Nanobody mutations at the surface of a glutaredoxin domain-containing protein

Our starting design is a nanobody modelled with its CDR3 lying along a strand of the target, a glutaredoxin domain-containing protein from Candidatus Pacearchaeota.

Target sequence: MKIALYSIPNCIHAEAFKIFLKKNNLPHKEIKINNENIHELRKLSFQDKISILKVTKSHGITIFTGFNEYSLNLNIIEHIKKYNPKIRT

Starting nanobody: EVQLVESGGGLVQAGGSLGLSCSASGLIFPLSSSGWYRQAPGKQREFVARIKSDGSTNYADTVKGRFTISRDNAKNTVYLQMNSLKPEDTAVYYCSSVDQNDVYYWGQGTLVTVSS

Backbone model:
Amino acid sequence: MKIALYSIPNCIHAEAFKIFLKKNNLPHKEIKINNENIHELRKLSFQDKISILKVTKSHGITIFTGFNEYSLNLNIIEHIKKYNPKIRT
Amino acid sequence: EVQLVESGGGLVQAGGSLGLSCSASGLIFPLSSSGWYRQAPGKQREFVARIKSDGSTNYADTVKGRFTISRDNAKNTVYLQMNSLKPEDTAVYYCSSVDQNDVYYWGQGTLVTVSS
Repeated sequence: MKIALYSIPNCIHAEAFKIFLKKNNLPHKEIKINNENIHELRKLSFQDKISILKVTKSHGITIFTGFNEYSLNLNIIEHIKKYNPKIRT
Repeated sequence: EVQLVESGGGLVQAGGSLGLSCSASGLIFPLSSSGWYRQAPGKQREFVARIKSDGSTNYADTVKGRFTISRDNAKNTVYLQMNSLKPEDTAVYYCSSVDQNDVYYWGQGTLVTVSS
């Protein structure tokens, strides 16, 4: 599982993603959005105002547009529990 | 956990037909909107077709009249029927769904090759 944060400057969703990832000991790559790469954000999420989290698994990709703890728990934490039961809750 | 699995890709001659399927799991599928995108070598991923939870559909102009999207909520599956295929339809076709929380899910893709 690979995690990439596409962070917009001064975005509260980007900070919420970082807090969630840190609390769960989930390493990630941060891609800071600027004028050169904002088109990548548009391709992934069809918008350019909200930070996204891109989660790549062997079976597919999940794009979270803005922070939603329920969706992150369902798609990340439950996945980790299934394939890595050593992770403490 | 949400998973999308595309199937039905392959090699077909121009003028032929091919049906794609996308099996979804872990979604509240009747509340989701689903679609197909494609990416040809060296090109950007482009929209092909979408079906919303209410059954309404949208198509890219390049596929209108040739492609039909449909869904079966009982089977958690979205379909793309492709008729009158052209070599320019050659691409990896990706299934996508969006849930009620604006989470986008993408499959791994299925390759469609249309030979002349």

All structures here are computed, and all outcomes are judged from those modelled interfaces rather than measured. Numbering runs sequentially along each chain and follows no antibody scheme.

Nanobody residues Y104 and W106 pair backbone to backbone with target I63 and I61. Alongside them, nanobody V103 rests on target F64 and Y105 on target T62, while Y37, Y104 and W106 gather around the target's loop residue F46. At the nanobody's N terminus, E1 forms a salt bridge with target K57. Each variant is made from the best design so far, called the parent, and compared with it.

1. In CDR3, Y105 lies against target T62 and hydrogen-bonds to target N75. What happens when Y105D puts a short acidic side chain there? Prediction: The calculation disfavors the variant, and the parent stays. No reliable pose emerges, but aspartate presumably cannot cover the surface that the ring does, and its charge is costly to shield from water.

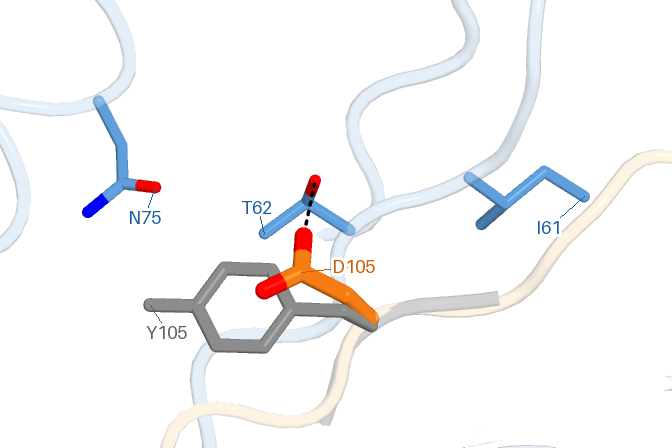
Y105D beside target I61, T62 and N75, with the old side chain in gray, the new one in orange and target residues in blue. Only one of the repeated predictions is pictured each time, with dashes for its possible hydrogen bonds; a bond that most other predictions lack is treated as absent in the text.

2. Its neighbor Y104 touches target F46 and pairs with the backbone of target I63. How does Y104S fare, with a hydroxyl but no ring? Prediction: This variant is less likely to bind, by the model, and is dropped. Its placement is uncertain. Serine can make the same backbone bonds as tyrosine, so lost side-chain packing is the more plausible cause.

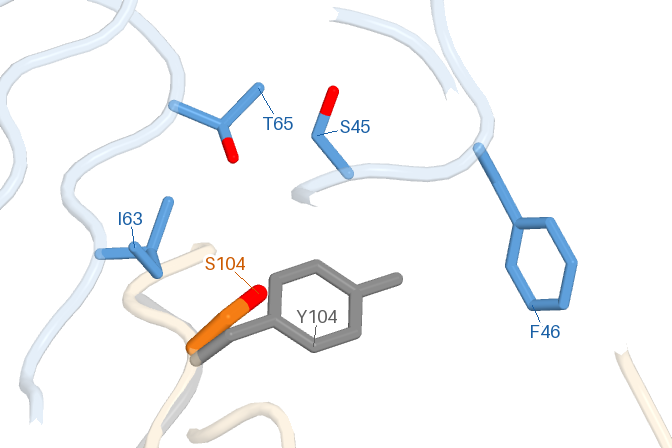
Y104S with target S45, F46, I63 and T65.

3. Over in CDR1, I28 has no lasting contact with the target. What should we expect from the smaller, more polar side chain of I28T? Prediction: The mutation is predicted to be beneficial, and this variant becomes the parent. T28 now meets target L74, and the adjacent F29 settles on Y70 and L74 of the same target helix. In exchange, nanobody N101 loses its packing on target N68, and Y105 its hydrogen bond to target N75. Threonine may let CDR1 sit closer to the helix.

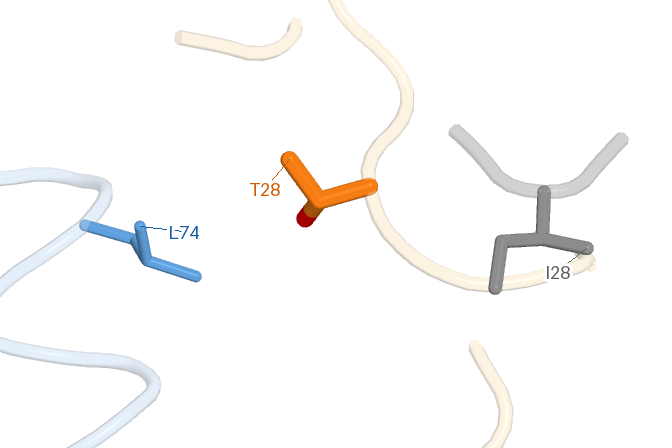
I28T near target L74, with the old binder laid onto the new pose.

4. T28 now touches target L74, whereas S33 in CDR1 and N58 in CDR2 have no regular target partner. What comes of combining T28I, S33T and N58K? Prediction: The calculation strongly disfavors the combination, so the parent is kept. The model finds no dependable pose. Undoing the threonine at position 28 probably contributes, but we cannot separate that from the added methyl at 33 or the new charge at 58.

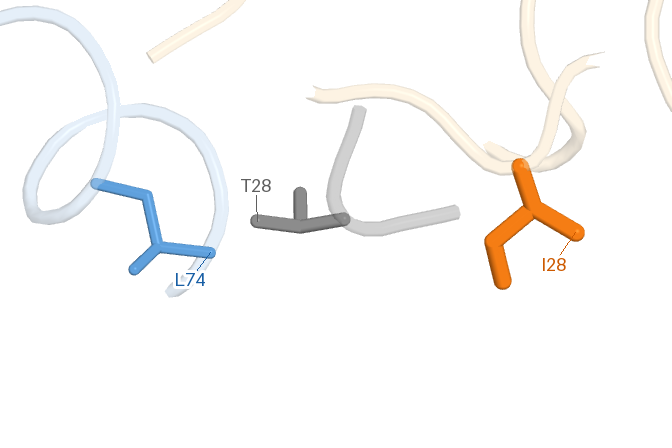
T28I near target L74, with the variant laid onto the earlier design's pose.

5. Neither S33 in CDR1 nor Q100 in CDR3 steadily touches the target, while Y104 engages target F46 and I63. What do S33Y, Q100G and Y104F do together? Prediction: They are predicted to be very harmful, and none is carried forward. The complex is too uncertain to read. Added bulk in CDR1, a more flexible CDR3 and the missing tyrosine hydroxyl are all possible causes, so this is no verdict on phenylalanine alone.

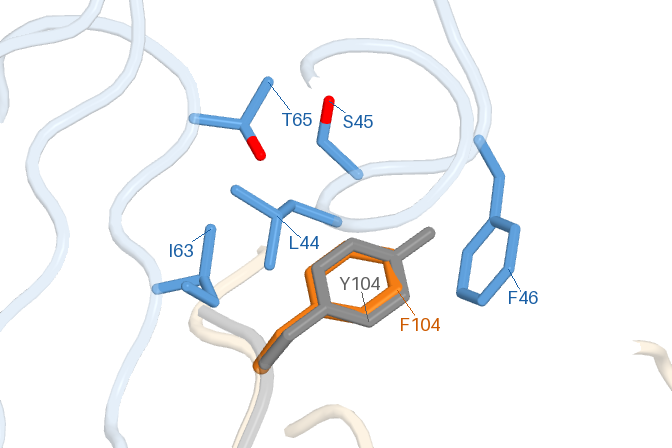
Y104F with target L44, S45, F46, I63 and T65.

6. L31 is another CDR1 residue without a stable target contact. What is the effect of L31I, which moves the branch point of the side chain? Prediction: The mutation is predicted to be neutral, and the parent stands. I31 finds no steady partner either, which may explain the tolerance. Elsewhere, nanobody D102 gains a backbone pairing with target T65 while F29 slips off target L74, changes that may offset each other.

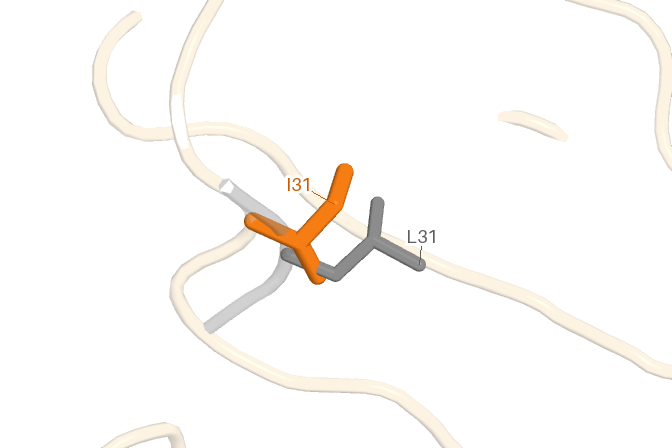
L31I, with no target residue close enough to be drawn.

7. Back in CDR3, V103 sits against the ring of target F64. What if V103A trims away its two methyl groups? Prediction: By the model, binding becomes much less likely, and valine is retained. There is no trustworthy pose to inspect, but alanine is probably too short to maintain this hydrophobic contact beside the paired strands.

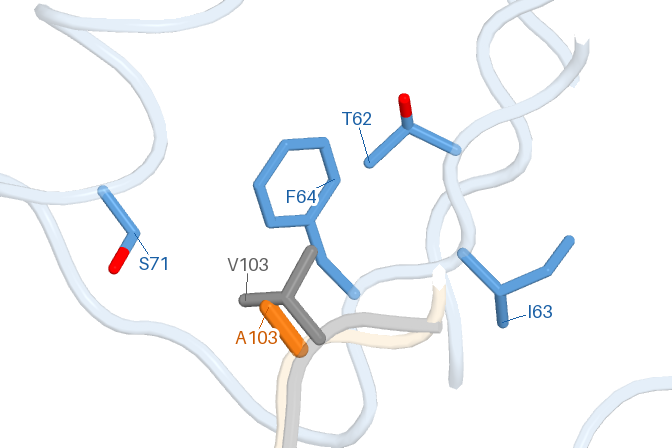
V103A with target T62, I63, F64 and S71.

8. In the current parent, nanobody Y105 still leans on target T62. How does the hydrophobic, nonaromatic replacement Y105L compare? Prediction: It is strongly disfavored by the calculation and set aside. The nanobody can no longer be placed with confidence. Hydrophobicity alone seems insufficient here, perhaps because branched leucine cannot offer the flat face of a ring.

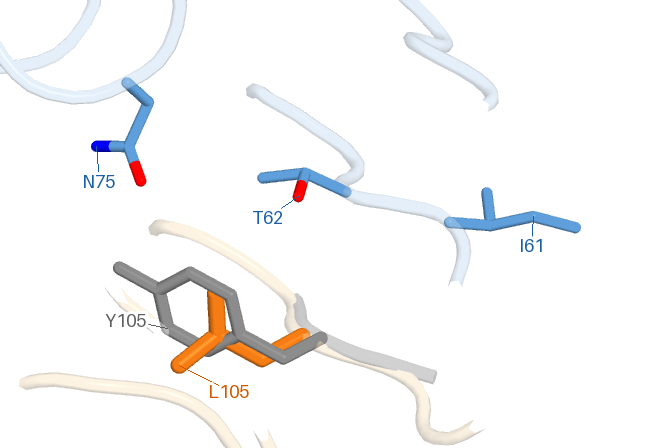
Y105L with target I61, T62 and N75.

9. Return to nanobody V103 and its contact with target F64. What does V103I do, keeping the branching and adding one carbon? Prediction: The mutation is predicted to be highly deleterious, so V103 stays. No convincing pose results. With both a smaller and a larger side chain disfavored, we can infer a closely fitted space that suits valine.

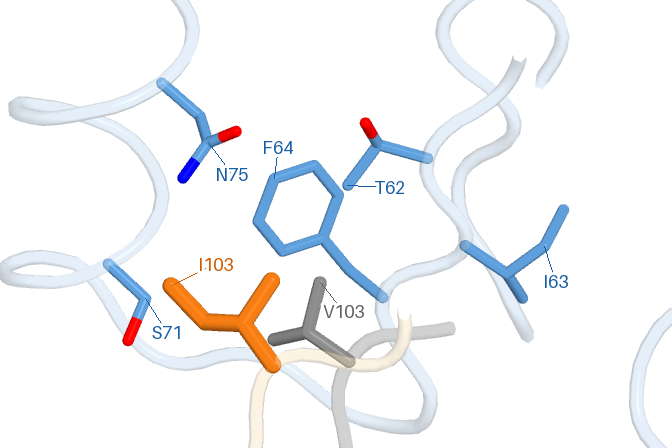
V103I with target T62, I63, F64, S71 and N75.

10. Nanobody Y105, resting on target T62, carries a hydroxyl as well as a ring. What happens with the small, uncharged, polar side chain of Y105S? Prediction: The variant is far less likely to bind, by the model, and is discarded. Its contacts cannot be assigned. Serine holds its hydroxyl close to the backbone and probably supplies neither the reach nor the packing surface of tyrosine.

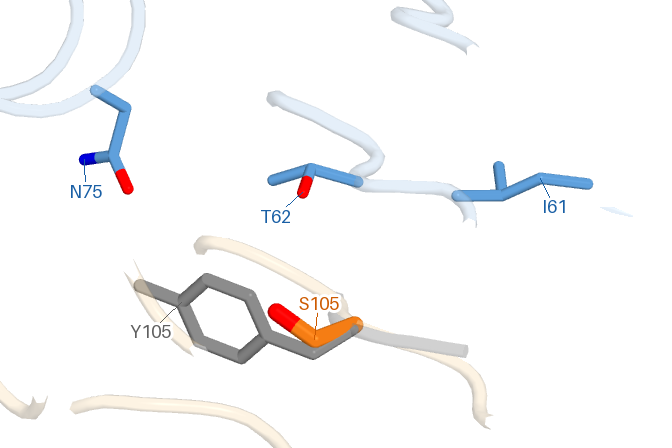
Y105S with target I61, T62 and N75.

11. In CDR1, F29 lies against Y70 and L74 on the target helix. What follows when F29A reduces it to a methyl group? Prediction: This is predicted to be very harmful, and the parent keeps F29. The model settles on no clear pose. The ring may provide a hydrophobic foothold on the helix, support the shape of CDR1, or both.

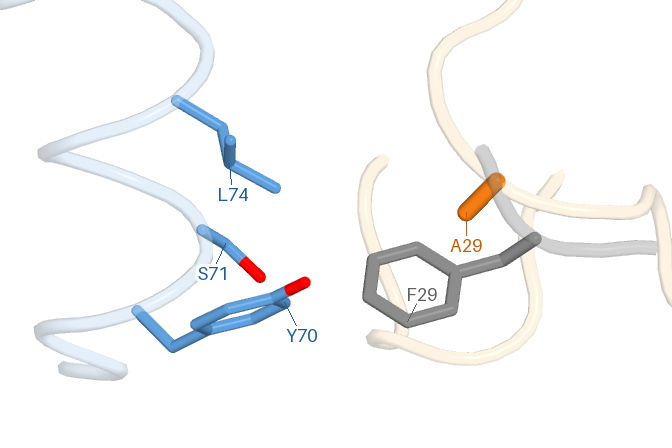
F29A with target Y70, S71 and L74.

12. D102 in CDR3 hydrogen-bonds to target T65 through its own backbone. How does removing its negative charge with D102S play out? Prediction: The calculation favors this variant, which becomes the parent. S102 keeps the bond to T65, the backbone of nanobody V2 gains one to target N75, and F29 loses touch with target L74. Since the local contact is unchanged, one possible reading is that a carboxylate is unwelcome so near the interface.

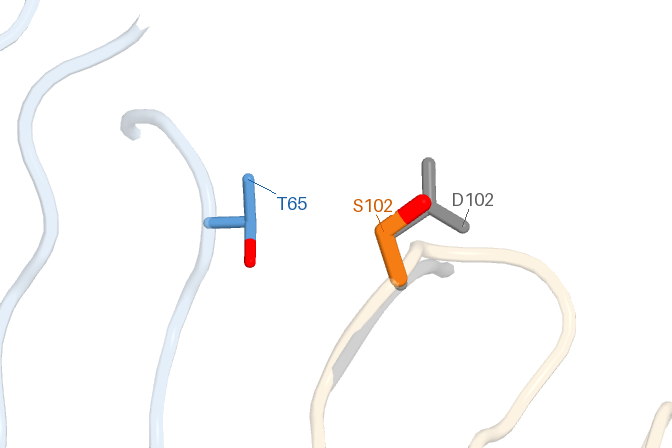
D102S beside target T65.

13. Nanobody Y105 continues to cover target T62 in this parent. What about Y105K, with a long flexible chain ending in a positive charge? Prediction: Lysine is predicted to be severely deleterious and is not adopted. No reliable arrangement is found. Its length apparently does not substitute for a broad, rigid ring, and the charge may add a cost.

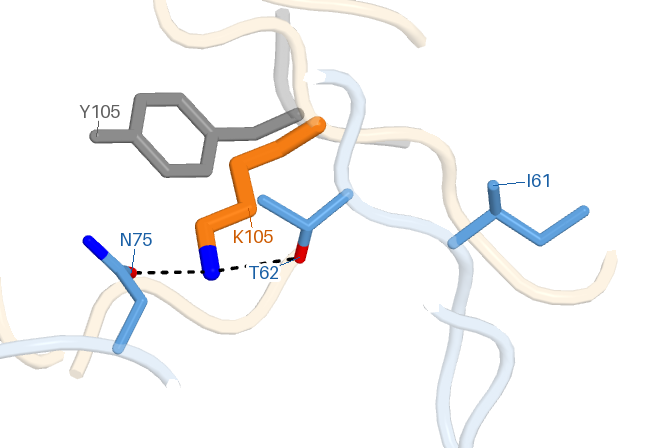
Y105K with target I61, T62 and N75.

14. Nanobody Y104 now contacts target S45 and F46, besides pairing with target I63. Where does Y104A leave the design? Prediction: The model makes it less likely to bind, so tyrosine remains. A104 preserves the backbone pairing and touches I63, but the S45 and F46 contacts vanish. The nanobody also loses hydrogen bonds from V2 to target N75 and from S102 to target T65, and Q108 no longer presses against target S58. New packing of E1 on target H59 and a bond from W106 to the backbone of target L44 apparently do not compensate. As with serine, the missing ring is the likely cause.

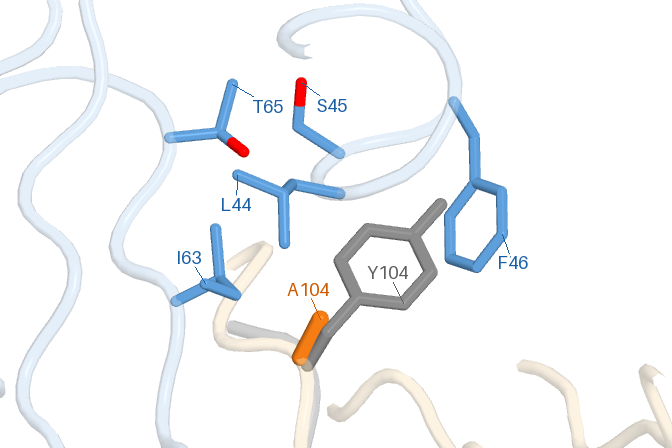
Y104A with target L44, S45, F46, I63 and T65.

15. P30 in CDR1 makes no persistent contact with the target. What does exchanging its constrained ring for an aromatic side chain, P30Y, bring? Prediction: The mutation is predicted to be helpful and is carried forward. Y30 has no steady target contact either, and nanobody T28 comes away from target L74, so the contacts do not explain the gain. A change in the loop's preferred shape is one possibility.

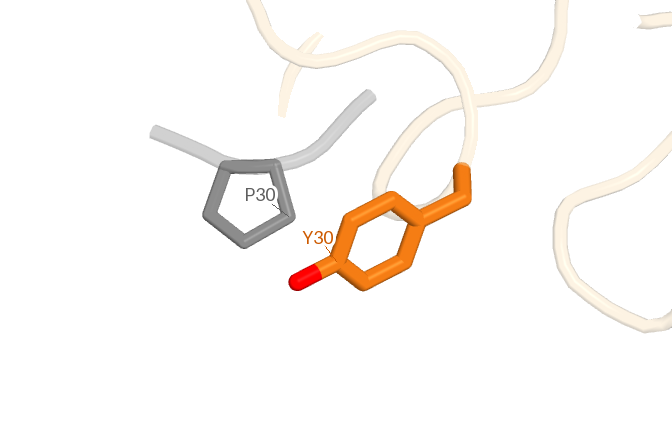
P30Y, with the old binder laid onto the new pose and no target residue close enough to be drawn.

16. In this parent, nanobody Y105 touches target T62 and again hydrogen-bonds to target N75. How does Y105M, with its pliable nonpolar chain, perform? Prediction: The calculation disfavors it heavily, leaving the parent in place. The pose is unresolved. Methionine has neither ring nor hydroxyl, and because replacements were also disfavored in parents lacking the N75 bond, the ring's shape probably matters in its own right.

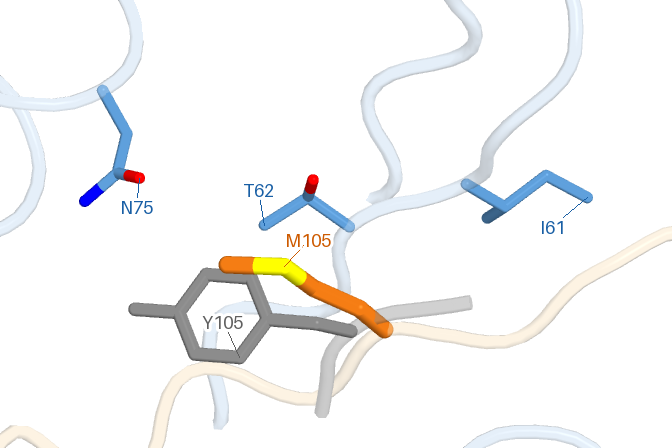
Y105M with target I61, T62 and N75.

17. N58 in CDR2 and V98 in CDR3 have no consistent target contacts, while the backbone of S102 bonds to target T65. What results from N58Y, V98L and S102R together? Prediction: The variant is more likely to bind, by the model, and becomes the parent. R102 keeps that bond, adds a backbone-to-backbone bond with T65 and lies against it, while nanobody Y104 gains packing on target I63. Y58 and L98 make no steady target contact. Closer strand pairing is a plausible explanation, but no single mutation can take the credit.

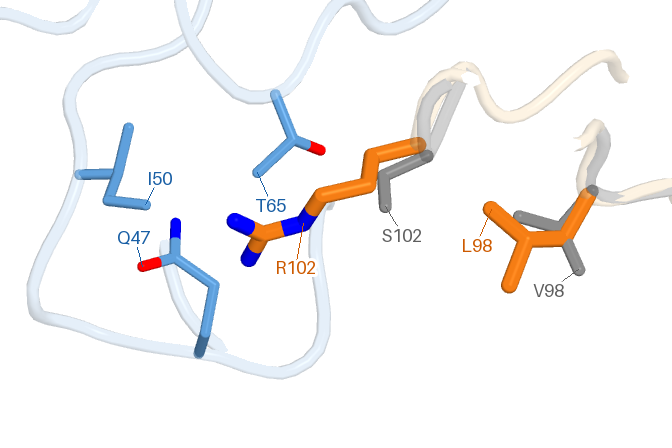
S102R and V98L with target Q47, I50 and T65.

This last variant is the best design overall, and the calculation favors it far above the start, with a confidently modelled interface. It carries I28T, P30Y, N58Y, V98L and D102R, the last reached by way of serine.

Final nanobody: EVQLVESGGGLVQAGGSLGLSCSASGLTFYLSSSGWYRQAPGKQREFVARIKSDGSTYYADTVKGRFTISRDNAKNTVYLQMNSLKPEDTAVYYCSSLDQNRVYYWGQGTLVTVSS

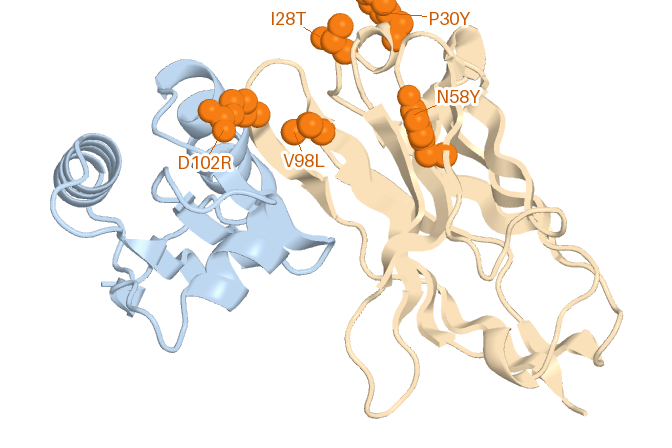
The whole final complex, with the target in pale blue, the binder in pale orange and side chains that differ from the start as orange spheres.

What, then, does this target want from a binder? The predictions favor a CDR3 and adjoining framework that pair with the target strand, joining nanobody positions 102, 104 and 106 to the backbones of target T65, I63 and I61. Along that stretch they favor valine at 103 against target F64, tyrosine at 104 against target S45 and F46, and tyrosine at 105 against target T62 and N75. At 102, serine is preferred to aspartate, and arginine belongs to the best combination. Framework residues E1, Q3 and Q108 engage target K57 to H59, and Y37 meets target F46, although no variant tests these positions.

In CDR1, the predictions favor threonine at 28, phenylalanine at 29 and tyrosine at 30, even though none holds a steady target contact in the final model. They argue against cutting F29 or Y104 down to a small side chain, making V103 smaller or larger, and replacing Y105 with a charged, small polar or aliphatic residue. The predicted gains all come from changes around the central V103, Y104 and Y105, with those three side chains left intact.